Designing an antibody Fv against a ricin B lectin domain

The target is a ricin B lectin domain-containing protein from the fungus Fibularhizoctonia psychrophila, and the sequence used may be just one domain of it. The binding site is made mostly of loops, with a few strand residues alongside. The binder is an antibody Fv, numbered sequentially along each chain and not by an antibody scheme. Every statement about binding rests on a prediction of the interface, so structures and outcomes alike are computed, not measured.

Target sequence: MSLPSGYYLIKHQRSNKNVSRYRIEDKSLNPKRVLVLPDSTDSYDDPVWIIESSGDGNYHFTNRGGAASVINGNIYCNILRSEGNDVWQVKPGPGPNVFQITNSEGLNWSVNNTDDYSQIATSPSPDFFVITPCQE

Starting Fv: VH: DVQLKQSGSSLVQPSQSLSVTCTVSGFSLLISALHWVRQSPGKGLEWLGVIKYNSKAIYNAAFISRLSITKDNSKSQVFFKMNSLQARDTAIYYCARLSPILLLGQSSRYWGQGTSVTVSS VL: DIQVTQTPSSLSASLGGKVTITCKTSQDIDDLLAWYQHKPGKGPRLLIHYADILAPGIPSRFSGSGSGRDYSFSISNLEPEDIATYYCLQLFDKPTFGGGTKLEIK

A model of the two together, with the target as the first chain:
Amino acid sequence: MSLPSGYYLIKHQRSNKNVSRYRIEDKSLNPKRVLVLPDSTDSYDDPVWIIESSGDGNYHFTNRGGAASVINGNIYCNILRSEGNDVWQVKPGPGPNVFQITNSEGLNWSVNNTDDYSQIATSPSPDFFVITPCQE
Amino acid sequence: DVQLKQSGSSLVQPSQSLSVTCTVSGFSLLISALHWVRQSPGKGLEWLGVIKYNSKAIYNAAFISRLSITKDNSKSQVFFKMNSLQARDTAIYYCARLSPILLLGQSSRYWGQGTSVTVSS
Amino acid sequence: DIQVTQTPSSLSASLGGKVTITCKTSQDIDDLLAWYQHKPGKGPRLLIHYADILAPGIPSRFSGSGSGRDYSFSISNLEPEDIATYYCLQLFDKPTFGGGTKLEIK
């Protein structure tokens, strides 16, 4: 099934943790880590992803202005530019709104360490994410 | 081109309610929080509350019993209501985007024009 | 809730001089602190965000520094238009303004 372009929240299915950039980041323009985050917080973070279909089953995932990209085997939001490492496909997973997020090289978003603030990595093995639209 | 436009009453009798509407453009309330701040004589700037992307509101504890912040995402509007106003509530009321971190090339100086409220007896 | 202690509450300085205002917080806020200028009859003006990053369009004679629980704000080469009240704002949790610093130029 296609995912319509729009605004979404992403959680890691197995750990039920939010997937986003954290509001505390280094002050450079270097790529920013995409992490699993604790569910319960008084934080005023805006964890919303912009997911845009670019056609033929391809997607771009943007969080706080950075495009989700693979860099040295890990998922970052790239602030300055895209070099073609930011194109994703989604495959249905086990359950409603559950997806595998993959690229043309067969690398999947993967949570290897479920501790809070651990970075999303990549793996040839599937992992699953709950991608739910923001509701009014 | 981000704008925050406020509408609402400026002269309020004691014990009456204040209602202010903040209409936003140039960004989406689905992805951004909107804060309310007032500036009063003698007390300076006070944060009153916020409505988050998910429509949950968080309030300053001193105001929680008489403050309501709601929104309508389809109309790009945030509604501020404060009950039981007294003379000490005379202030300028602002809606604002308060971002802890600016994005590249983005300005975070987004304040409404303010609503001057006088509580006369 | 996070307490913010801003000092001094008022300040007098000469044109061309330098002033420093401090904010202390009751817990580590990871640089999520802003500095605002407020003049009568005008809305607040953001000067510094993320403790030490100058907001767009703000002159470089304004600066911020600090980390953890201790933050400082300075104005160098003071000009007459700098007469204002200055506030820090922590944004780690429920936002909290400092008590303000009224700056006068003698």

At the start, the heavy chain faces target Y7, L9 and the stretch from S43 to V48, while the light chain mainly meets the target loop from R23 to K27. Each step makes one or two replacements in the baseline, the best design so far, and is judged against it.

Step 1 makes heavy-chain Y53L + light-chain F92Q, and modeling suggests that the binder loses affinity. In CDR-H2, Y53 lies against target L9, P47 and V48, whereas leucine rests only on D45. In CDR-L3, glutamine hydrogen-bonds to target R23 but gives up phenylalanine's packing and backbone bond there. Heavy-chain K52 also loses its bond to the target S43 backbone. Both replacements remove an aromatic ring from the interface, so either could be responsible.

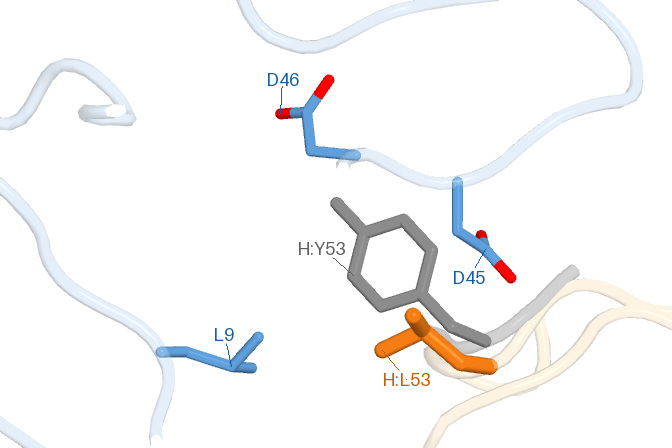
Heavy-chain Y53L near target L9, D45 and D46, with the old side chain in gray (old binder laid onto the new pose), the new one in orange and target residues in blue. These views use one predicted model apiece and draw its polar contacts as dashes; the text follows the consensus of the predictions, so the two can differ.

In step 2, predicted binding with heavy-chain K52S + light-chain L32D worsens sharply. The long CDR-H2 lysine reaches the target S43 backbone, while serine only grazes D46. In CDR-L1, leucine brushes target R23 and I24, and aspartate brushes R23 without forming a salt bridge. Lost reach and a poorly paired charge are both plausible costs.

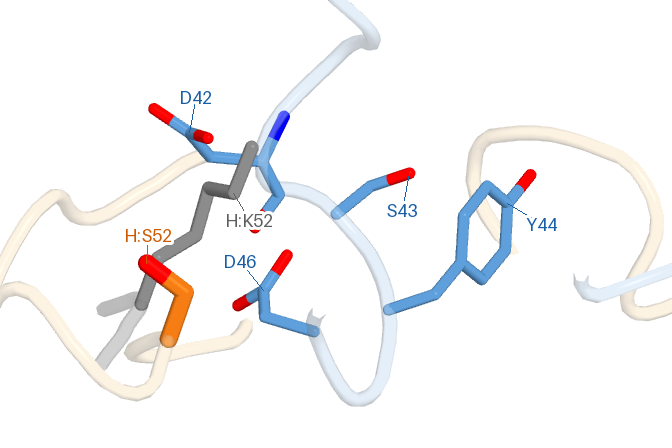
Heavy-chain K52S with target D42, S43, Y44 and D46.

Step 3, light-chain D30H, is predicted to make the binder more potent. This CDR-L1 position touches target I24 before and after, but a largely neutral ring probably suits that hydrophobic neighbor better than a carboxylate does. Light-chain F92 now reaches I24 too, and heavy-chain I31 meets target I50. The design with H30 becomes the baseline.

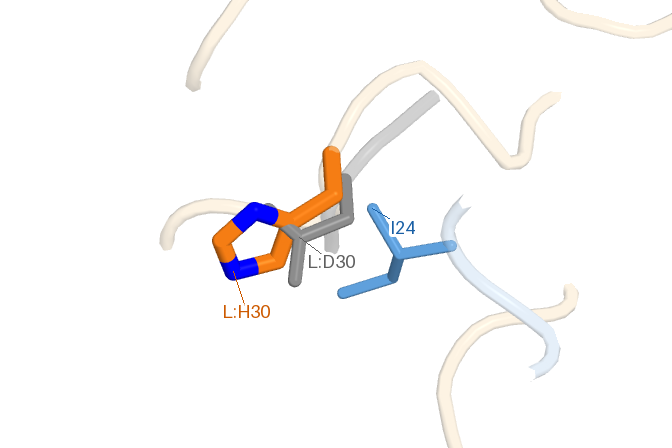
Light-chain D30H beside target I24.

Step 4 is heavy-chain L30F, and the computed outcome for target engagement is essentially no change. In CDR-H1, phenylalanine keeps leucine's contact with target Y7 and extends to E136, while light-chain K94 loses a backbone hydrogen bond to target Y44. The extra bulk brings no apparent net benefit, and the baseline keeps leucine.

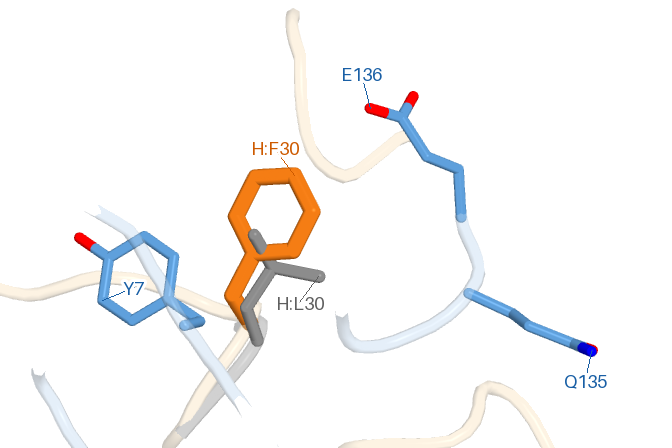
Heavy-chain L30F with target Y7, Q135 and E136.

Step 5 makes light-chain L32A + A51Y, and in silico the affinity falls far below the baseline's. Alanine gives up the contact L32 now has with target R23. In CDR-L2, tyrosine lies against and hydrogen-bonds to target K27, which A51 hardly reaches. However, K27 loses its salt bridge with light-chain D31 and its backbone bond with light-chain Y50. The new ring may displace better partners, though the loss of leucine could matter as much.

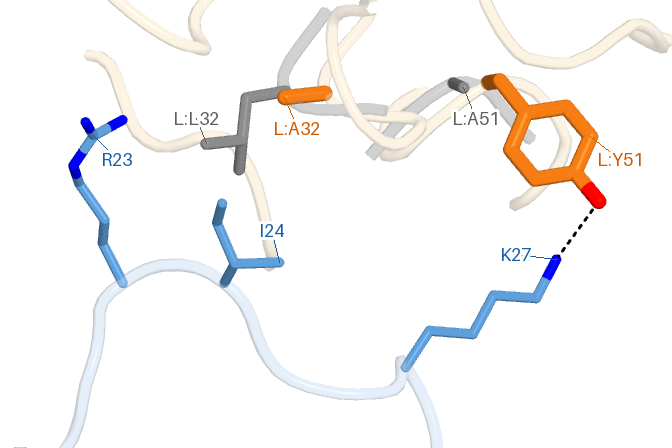
Light-chain L32A + A51Y with target R23, I24 and K27.

For step 6, our model suggests that heavy-chain S32N + K52H hinders recognition. In CDR-H1, serine's faint contact with target D46 disappears with asparagine. Histidine stays near target S43 but lacks lysine's hydrogen bond, and target Y44 loses contact with heavy-chain V50 and I58 and light-chain K94. As in step 2, a shorter residue at 52 misses the backbone, but again it is not tested alone.

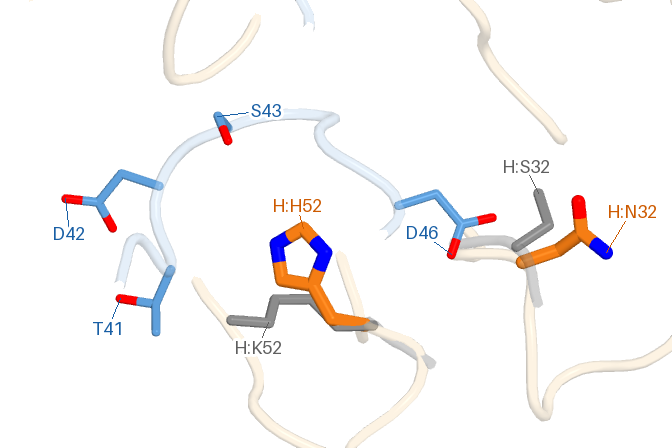
Heavy-chain S32N + K52H with target T41, D42, S43 and D46.

Step 7 makes heavy-chain I58L + light-chain D31Q, and modeling suggests that the binder retains its affinity. The CDR-H2 contact moves from target Y44 to D42, and heavy-chain H35 meets Y44 as heavy-chain V50 leaves it. In CDR-L1, glutamine trades the salt bridge to target K27 for a hydrogen bond. A neutral polar partner seems tolerable there, at least in this pairing. The baseline stands.

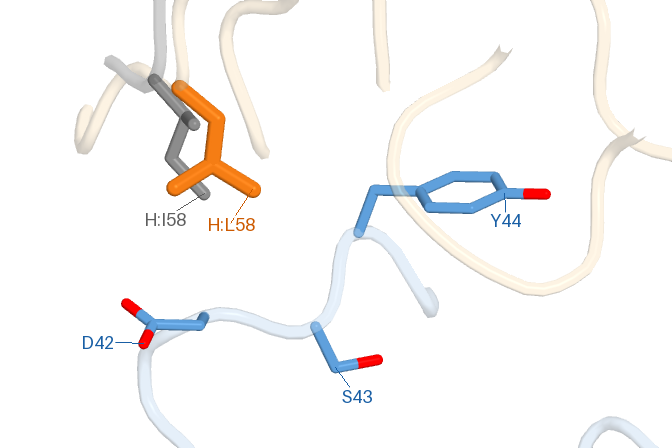
Heavy-chain I58L with target D42, S43 and Y44.

In step 8, predicted binding with light-chain Y50I + D52Y worsens. Both new CDR-L2 side chains touch target K27, but the backbone hydrogen bond from position 50 and the salt bridge from position 52 are gone. Several heavy-chain contacts also lapse, including the bond from K52 to target S43. Packing alone is probably a poor substitute for polar partners around a lysine.

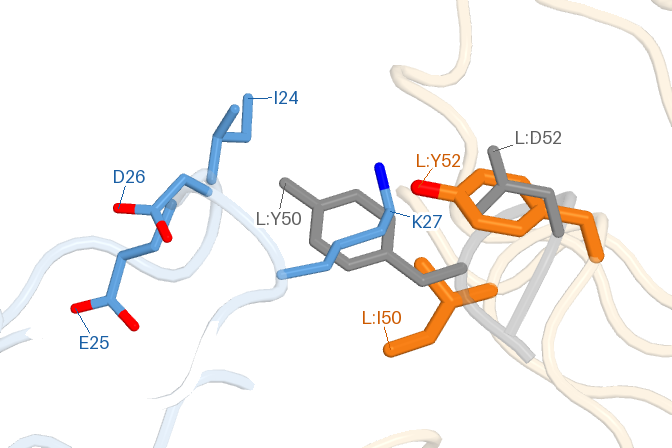
Light-chain Y50I + D52Y with target I24, E25, D26 and K27.

Step 9, heavy-chain L30V + light-chain L91I, is expected to render the binder more potent. Valine keeps the contact with target Y7 and adds C134, so a compact hydrophobic residue may fit this spot well. Position 91, in CDR-L3, has no lasting target contact as either leucine or isoleucine, so any effect it has is presumably indirect. Their shares cannot be separated, and both enter the baseline.

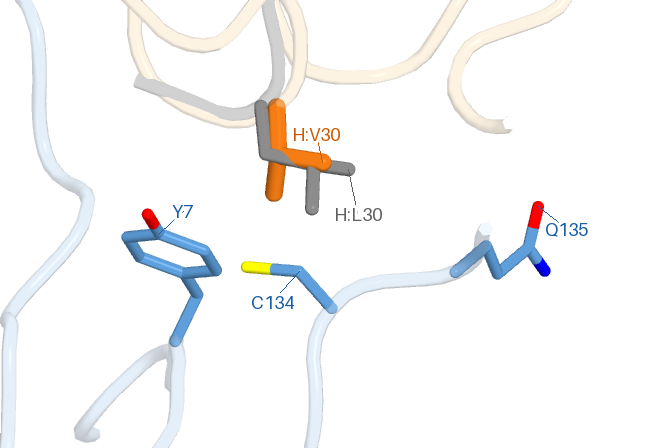
Heavy-chain L30V with target Y7, C134 and Q135.

Step 10 makes heavy-chain S99G + light-chain F92L, and the computed outcome is an improvement. Glycine drops serine's marginal contact with target D46 and may let CDR-H3 settle differently, since heavy-chain L102 now reaches target L29. Leucine at light-chain 92 no longer leans on target R23 but keeps the backbone bond to it and the contact with I24, so a ring seems unnecessary there. Both replacements are carried forward, with the credit undivided.

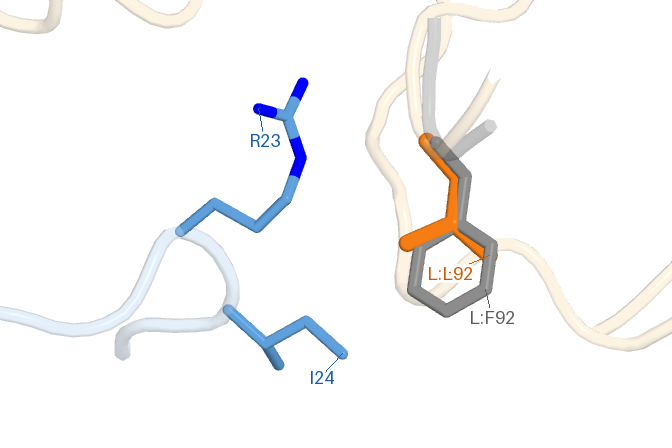
Light-chain F92L with target R23 and I24.

Step 11 makes light-chain Y50D + D93Y, and in silico the affinity declines. Aspartate at 50 keeps the backbone bond to target K27 but loses the ring's packing and gains no salt bridge. In CDR-L3, D93 now rests against target Y44, which the larger tyrosine only skims. Thinner contact at either position could explain the result.

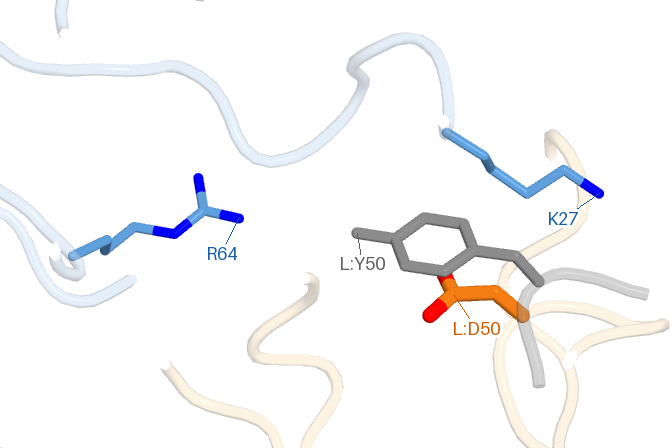
Light-chain Y50D with target K27 and R64.

For step 12, our model suggests that heavy-chain V30F + light-chain Y50D greatly hinders recognition. Phenylalanine again adds target E136 to the Y7 contact, and this time aspartate keeps both kinds of contact with K27. Elsewhere, heavy-chain D72 comes near the like-charged E136, heavy-chain L102 leaves target K27 and L29, and heavy-chain K52 loses a bond it has acquired to the target T41 backbone. These wider changes may matter more than the local ones. Phenylalanine is tolerated in step 4, so its bulk alone is an unlikely explanation.

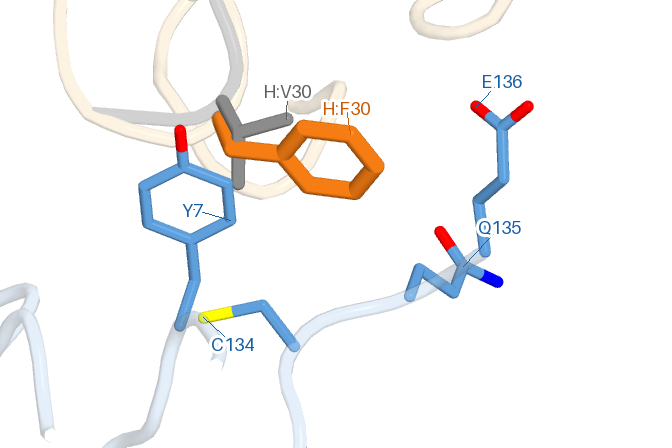
Heavy-chain V30F with target Y7, C134, Q135 and E136.

Step 13 makes heavy-chain Y53Q alone, and modeling suggests that the binder loses affinity. Glutamine hydrogen-bonds to target D45 and D46 and still touches V48, but leaves L9 and P47. The pose shifts, and heavy-chain K52 gains a salt bridge to D46 while losing T41, as heavy-chain L102 comes off K27 and L29. The new polar bonds apparently do not repay the loss of a ring across the hydrophobic patch.

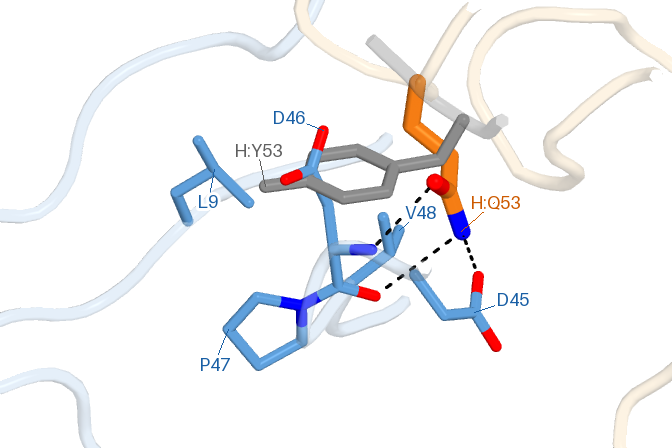
Heavy-chain Y53Q with target L9, D45, D46, P47 and V48.

In step 14, predicted binding with light-chain D31E holds. Glutamate preserves the salt bridge to target K27, though not aspartate's close packing. Together with step 7, this suggests that the position accepts several polar partners for the flexible lysine. The baseline keeps aspartate.

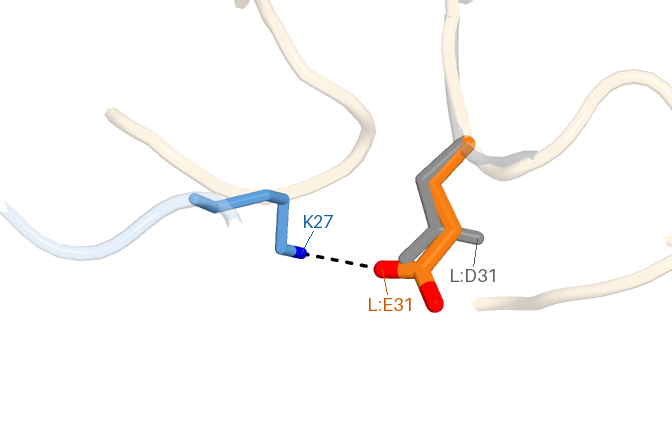
Light-chain D31E beside target K27.

Step 15, heavy-chain Y53I + L102D, is predicted to make the binder less potent. Isoleucine makes only glancing contact with target L9, Y44, D45 and V48, and aspartate in CDR-H3 abandons leucine's hold on target K27 and L29. The pose shifts, bringing more heavy-chain residues against Y44 but costing heavy-chain V30 its Y7 contact and heavy-chain K52 its backbone bonds. Both replacements give up hydrophobic packing, and either may contribute.

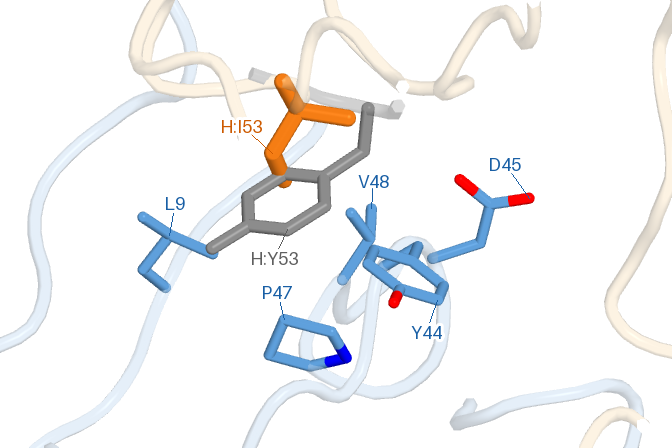
Heavy-chain Y53I with target L9, Y44, D45, P47 and V48.

The best design overall is the baseline from step 10, carrying heavy-chain L30V + S99G and light-chain D30H + L91I + F92L. It is predicted to bind far better than the start, and its interface is modeled with confidence.

Final Fv: VH: DVQLKQSGSSLVQPSQSLSVTCTVSGFSLVISALHWVRQSPGKGLEWLGVIKYNSKAIYNAAFISRLSITKDNSKSQVFFKMNSLQARDTAIYYCARLGPILLLGQSSRYWGQGTSVTVSS VL: DIQVTQTPSSLSASLGGKVTITCKTSQDIHDLLAWYQHKPGKGPRLLIHYADILAPGIPSRFSGSGSGRDYSFSISNLEPEDIATYYCLQILDKPTFGGGTKLEIK

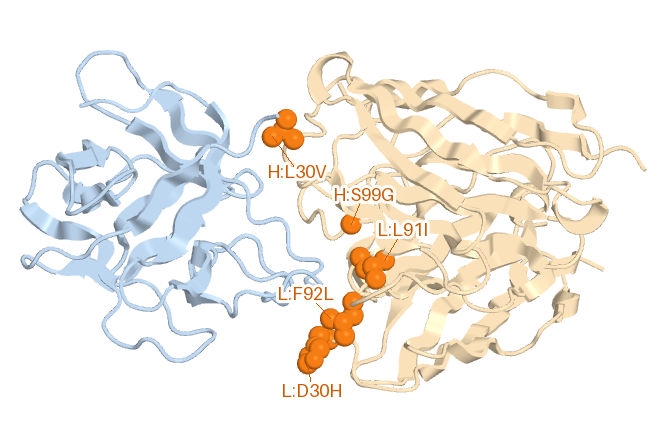
The final complex, with the target in pale blue, the binder in pale orange and side chains that differ from the start as orange spheres.

On the heavy chain, the predictions favor tyrosine at 53 across target L9, P47 and V48, and a long lysine at 52 reaching the T41 and S43 backbone. Hydrophobic residues at 30 and 31 cover target Y7, I58 meets Y44, and the CDR-H3 leucines at 102 and 103 cover L29. K56 pairs with target D42, though it is never varied.

On the light chain, they favor histidine at 30 and leucine at 92 around target I24, with the backbone bond to R23 preserved. Target K27 is best served by the ring of Y50, the acid of D52 and a polar residue at 31.

The predictions argue against trading the ring at heavy-chain 53 for a smaller side chain, even one that adds hydrogen bonds. Less certainly, because these replacements only come in pairs, they disfavor shortening heavy-chain K52, putting an acid at heavy-chain 102, replacing light-chain L32 or Y50, and adding tyrosines beside target K27 at the expense of its existing polar partners.